# Mutating a minibinder against a bacterial PPC domain-containing protein

The target, a PPC domain-containing protein: MEYKRFGQKIILRLNPGEEVTECIREVCRTEKVALGEVSGLGAACEVELGVFDTTQKKYYGKSFKGIYEIASLTGNITQQGENPYLHLHMVIGNPLDGECHGGHLNRAVISATAEIFITVIDGTAGRRMSETIGLNLIEFPQA

The starting minibinder, 87 residues long: GRYELMVRLASPDLSDAERLELLRQLAPELEAYIRRTGNKAAVERFRRAVKAGDADAAFQIMSQYDPYGFPQELRQADKDGDFSLFQ

The site lay largely on the target's strands, including a stretch from K57 to S63 rich in lysine and tyrosine. It extended to a charged helix carrying target E22 and R25, and to a patch around target M129 and E131. Residues labelled "target" belong to that chain, and all others belong to the binder. All structures and binding outcomes here were predicted by a model, not measured in an assay.

Each mutant was made from the current lead, the best design up to that point, and compared with it.

## K79→Y

K79, in helix 5, formed a salt bridge with target E22. Replacing it with tyrosine was predicted to destabilize the complex severely, and the binder could no longer be placed reliably. A neutral ring probably could not substitute for a positive charge beside the glutamate.

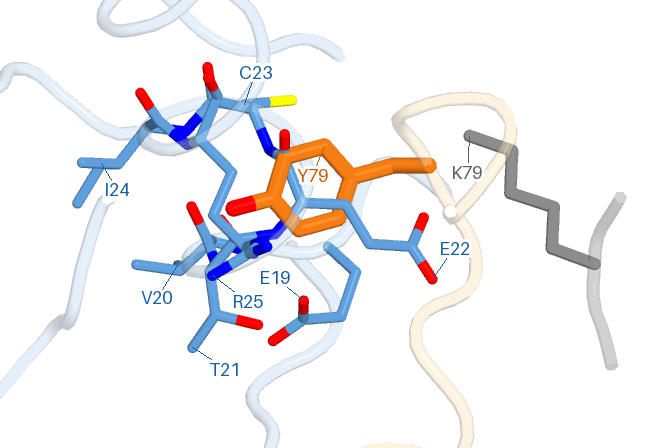
K79→Y laid onto the earlier pose near target E22 and R25, with the old side chain gray, the new one orange and target residues blue. In every panel, a dashed line is a polar contact in that particular model; the text counts only contacts that most of the models share.

## Y33→N

Y33, in helix 2, hydrogen-bonded to target Q80. With asparagine there, the design was far less likely to bind, by the model. No dependable pose emerged. Asparagine may have been too short to reach Q80, or the ring may have supported the binder's fold.

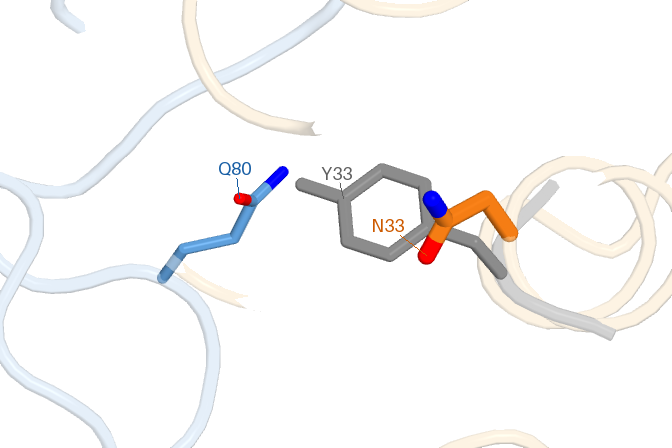
Y33→N beside target Q80.

## P12→S

The loop residue P12 rested against target Y60 and K62. Serine left predicted binding about the same. It kept only the Y60 contact, suggesting that contact with K62 mattered little.

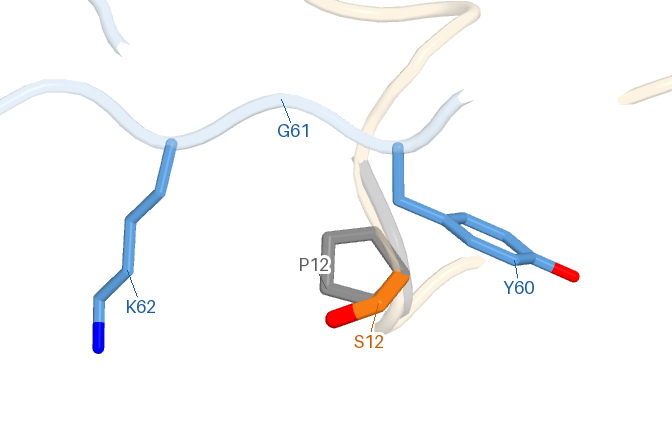
P12→S with target Y60, G61 and K62.

## V7→Y

V7, in helix 1, only grazed target E48 and S63. The modelled interaction hardly changed with tyrosine. The larger ring packed against both residues, and Y68 gained a hydrogen bond to target H104, but the added contact brought no evident benefit.

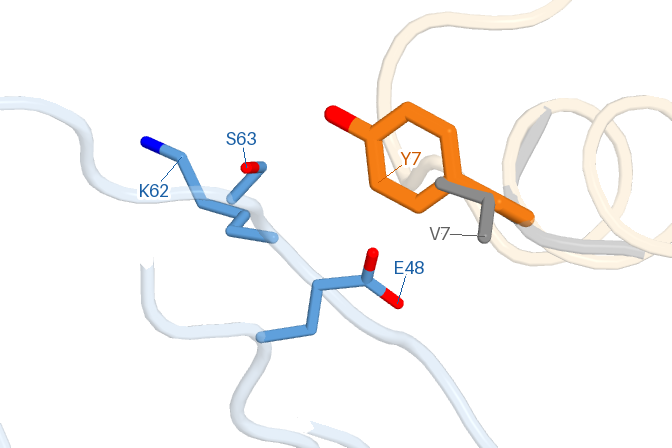
V7→Y with target E48, K62 and S63.

## R19→M

R19, in helix 2, made only glancing contact with target Y60. Methionine was predicted to weaken binding greatly. It made no lasting target contact, while F59 lost target Y60 and Q60 lost target Q56 and K57. Although A10 and P67 gained packing, the arginine may have been needed to position helix 4, which carried F59 and Q60.

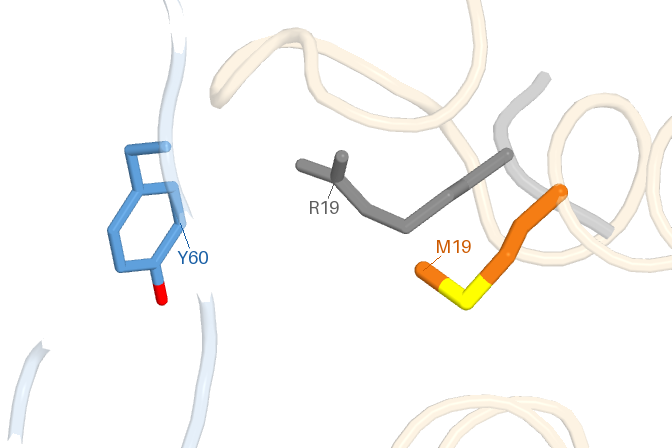
R19→M near target Y60.

## P71→V

P71, in helix 5, barely reached target N106. The mutation to valine was predicted to stabilize the complex, and this mutant replaced the starting design as the current lead.

V71 packed against target N106. Elsewhere, A10 and Y65 gained packing and D66 formed a backbone hydrogen bond with target G134, while losses included the links from Y33 to target Q80 and from R45 to target E131. Valine's branched side chain probably fitted better, and removing proline, which lacks a backbone NH, may have relaxed the helix.

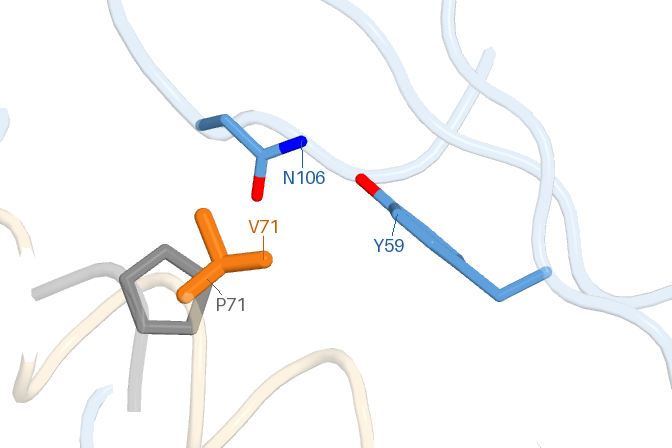
P71→V with target Y59 and N106.

## D66→L + Q72→V

The loop residue D66 hydrogen-bonded to target Y85, N136 and G134, and Q72 in helix 5 to target R25 and the backbone of target L86. By the model, the double mutant was much less likely to bind. Its placement was uncertain. Neither new side chain could form hydrogen bonds, a plausible cause, though their separate effects were unknown.

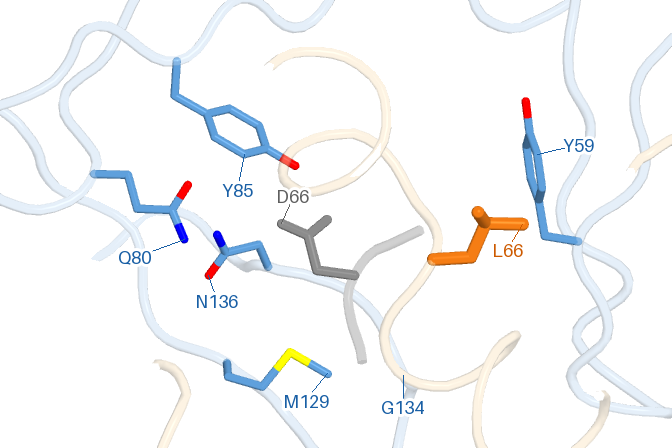
D66→L laid onto the earlier pose near target Y85, G134 and N136.

## S11→W + T37→S

S11, in a loop, brushed target Y60 and G61, while T37 in helix 2 lay against target M129. Together the mutations left the predicted stability of the complex essentially unchanged. Even tryptophan only skimmed the target, serine kept the M129 contact, and D66 added contacts with target L135 and N136. Position 11 apparently faced no pocket to fill.

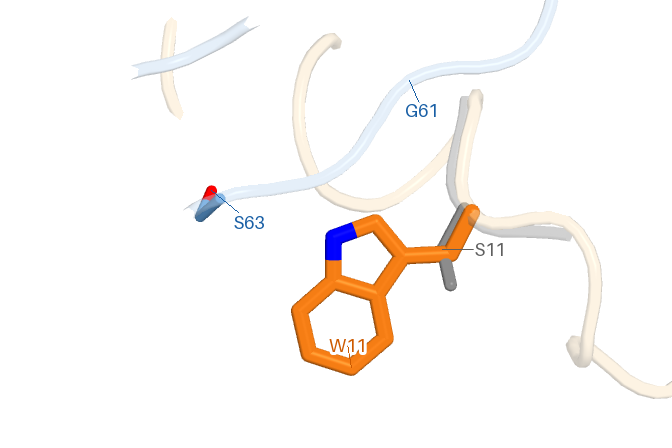
S11→W near target G61 and S63.

## P12→A

In the current lead, P12 still touched target Y60 and K62. Alanine made little difference to predicted binding. Like serine, it kept only Y60, so the loop did not seem to need proline's rigidity.

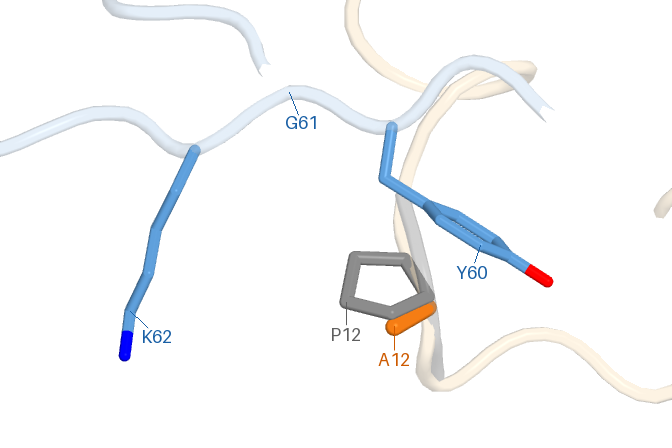
P12→A with target Y60, G61 and K62.

## R19→Q

R19, at the fringe of target Y60, was changed to glutamine. The modelled interaction became far weaker. Glutamine held no steady contact with the target, and packing was lost between F59 and target Y60, Q64 and target K57, and R75 and target R107. With both nonpolar and polar replacements faring badly, arginine's charge or reach probably supported the interface indirectly.

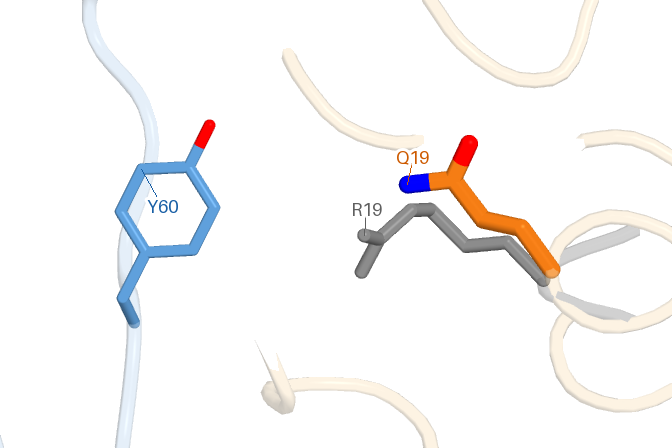
R19→Q near target Y60.

## T37→I + Y68→Q

T37 touched target M129, and Y68 in helix 5 packed against target Y59 and H104. This pair of mutations was predicted to strengthen binding, and both joined V71 in the current lead.

I37 stayed against target M129, while Q68 gave up target Y59 but both packed against and hydrogen-bonded to target H104. Y33 regained its bond to target Q80, and D66 lost its backbone bond to target G134. Isoleucine may have suited the nonpolar methionine, and glutamine the polar histidine, but neither mutation was tested alone.

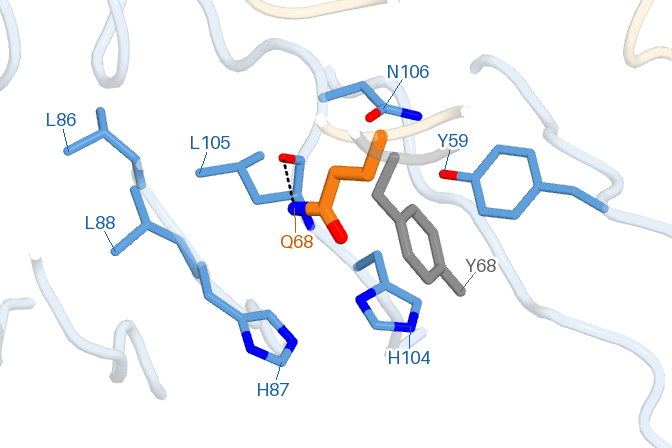
Y68→Q with target Y59, H87 and H104.

## A10→S

A10, in helix 1, lay against target Y60 and shared a backbone hydrogen bond with target G61. By the model, the serine mutant was about as likely to bind. Both contacts survived, although I37 slipped off target M129. Serine was presumably small enough to let the backbones meet.

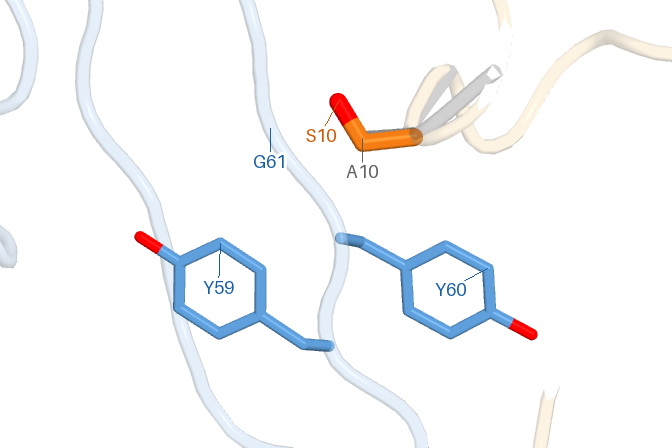
A10→S with target Y59, Y60 and G61.

## V7→N + A10→S

V7 sat just within reach of target E48 and S63, and A10 contacted target Y60 and G61. Mutating both had no clear effect on predicted binding. N7 hydrogen-bonded to target S63, while S10 kept the backbone bond but lost target Y60. The gain and loss may have cancelled, or both may have been minor.

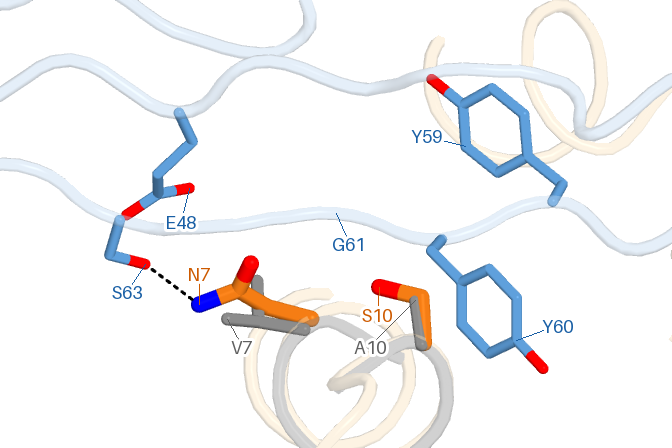
V7→N + A10→S with target E48, Y60, G61 and S63.

## F59→Y + Q72→S

F59 packed against target K58 and Y60, while Q72 linked target R25 and L86. The combination was predicted to destabilize the complex. The new tyrosine kept target K58 but traded target Y60 for target Y59, bonding to its backbone. The shorter serine kept only target R25, and Y33 lost its bond to target Q80. Either mutation could have been responsible.

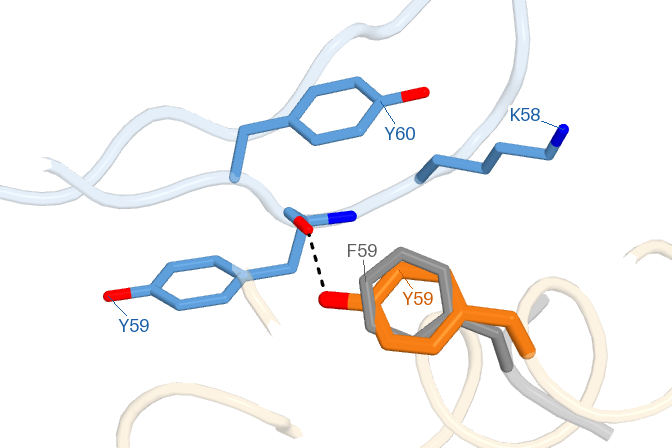
F59→Y with target K58, Y59 and Y60.

## V7→N

V7, loosely adjoining target E48 and S63, was changed to asparagine alone. The modelled interaction stayed about as strong. The hydrogen bond to target S63 reappeared, but perhaps merely replaced bonds to water.

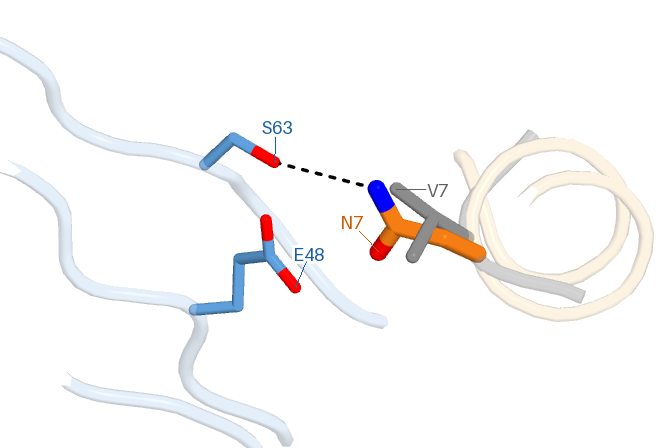
V7→N with target E48 and S63.

## D56→T

D56, in helix 4, formed a salt bridge with target K58. Threonine was predicted to weaken binding. It scarcely reached the lysine, and hydrogen bonds from Q60 to target Q56 and from R75 to target T21 disappeared. The charge pair had probably helped anchor the helix.

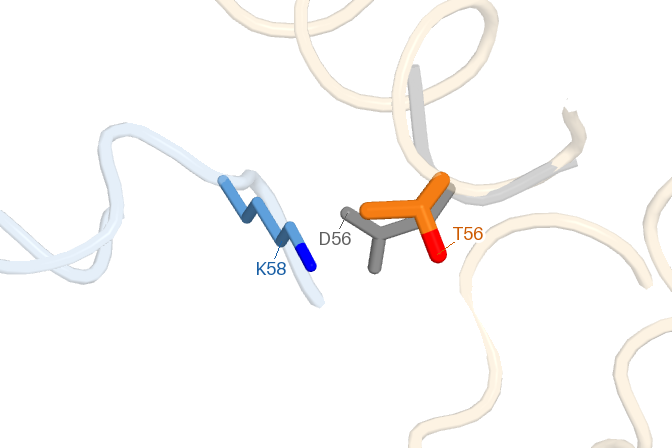
D56→T beside target K58.

## K51→R

K51, in helix 3, had no persistent target contact. With arginine, predicted binding remained much the same. The new residue also stayed clear of the target and preserved the charge, which probably explained the tolerance, though R75 lost its packing against target E22.

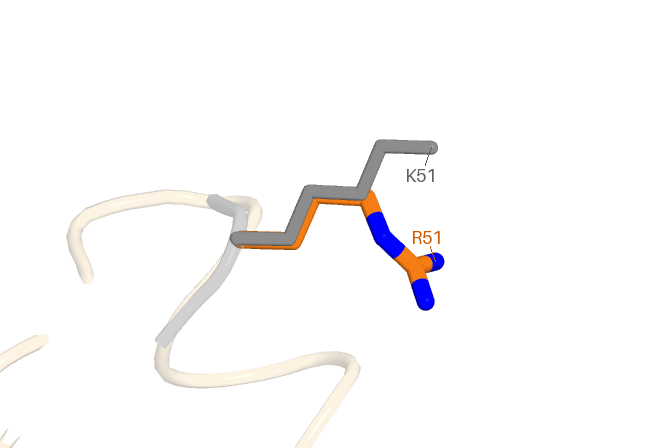
K51→R, with no target residue close enough to draw.

## E21→A

E21, in helix 2, did not engage the target. Alanine was predicted neither to stabilize nor to destabilize the complex appreciably. It too lay outside the interface, and although Q72 gained packing against target R25, the glutamate seemed simply dispensable.

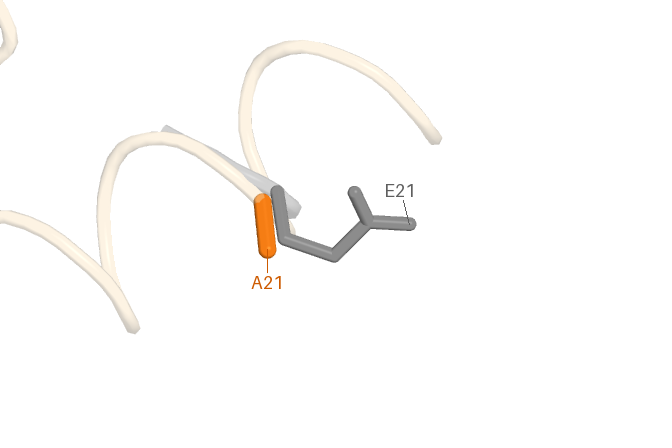
E21→A, with no target residue close enough to draw.

## A10→L + Q68→D

A10 sat against target Y60 and G61, and Q68 hydrogen-bonded to target H104. These mutations made the design far less likely to bind, by the model, and left it without a trustworthy pose. Leucine may have crowded the backbone pairing, or the shorter, charged aspartate may have fitted poorly beside the histidine. The two effects could not be separated.

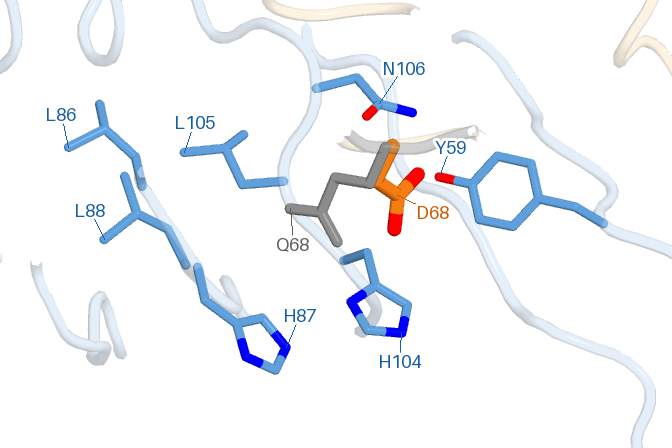
Q68→D laid onto the earlier pose near target Y59, H87 and H104.

## The resulting design: T37→I + Y68→Q + P71→V

The best design overall carried these mutations. Its interface was modelled with confidence, and it was predicted to bind far more strongly than the starting design.

Its sequence: GRYELMVRLASPDLSDAERLELLRQLAPELEAYIRRIGNKAAVERFRRAVKAGDADAAFQIMSQYDPQGFVQELRQADKDGDFSLFQ

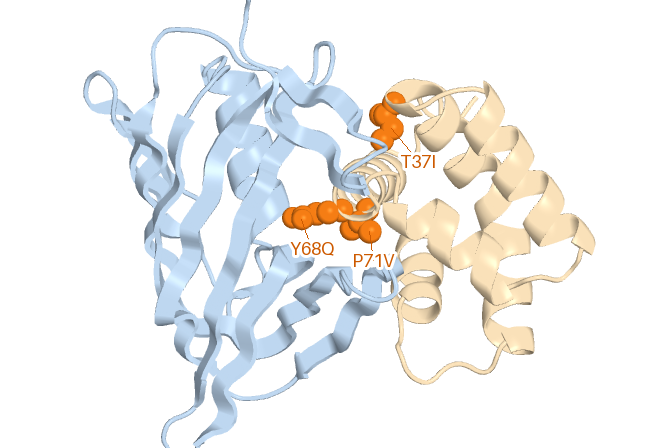
The final complex, with the target pale blue, the binder pale orange and side chains that differ from the start as orange spheres.

## What this target wants from a binder

Along target K58 to G61, the predictions favored an acidic D56 opposite the lysine, a small residue at position 10 where the backbones met, and phenylalanine at 59 against target Y60. Every mutant seen to lose that aromatic contact was predicted to bind less well, including both replacements of R19, so that arginine was worth keeping despite its slight direct contact.

Elsewhere, they favored a positive K79 opposite target E22, tyrosine at 33 near target Q80 and valine at 71 against target N106. Nonpolar I37 at target M129 and polar Q68 at target H104 were favored as a pair. Hydrogen-bonding side chains at 66 and 72 also appeared useful, though the evidence came only from double mutants. R75 formed salt bridges with target E19 and E22 but was never varied.

The predictions argued against removing the charges at 19, 56 and 79, making both 66 and 72 hydrophobic, or combining bulk at 10 with an acid at 68. Positions 7, 11, 12, 21 and 51 tolerated the mutations tried, but none of those changes improved predicted binding.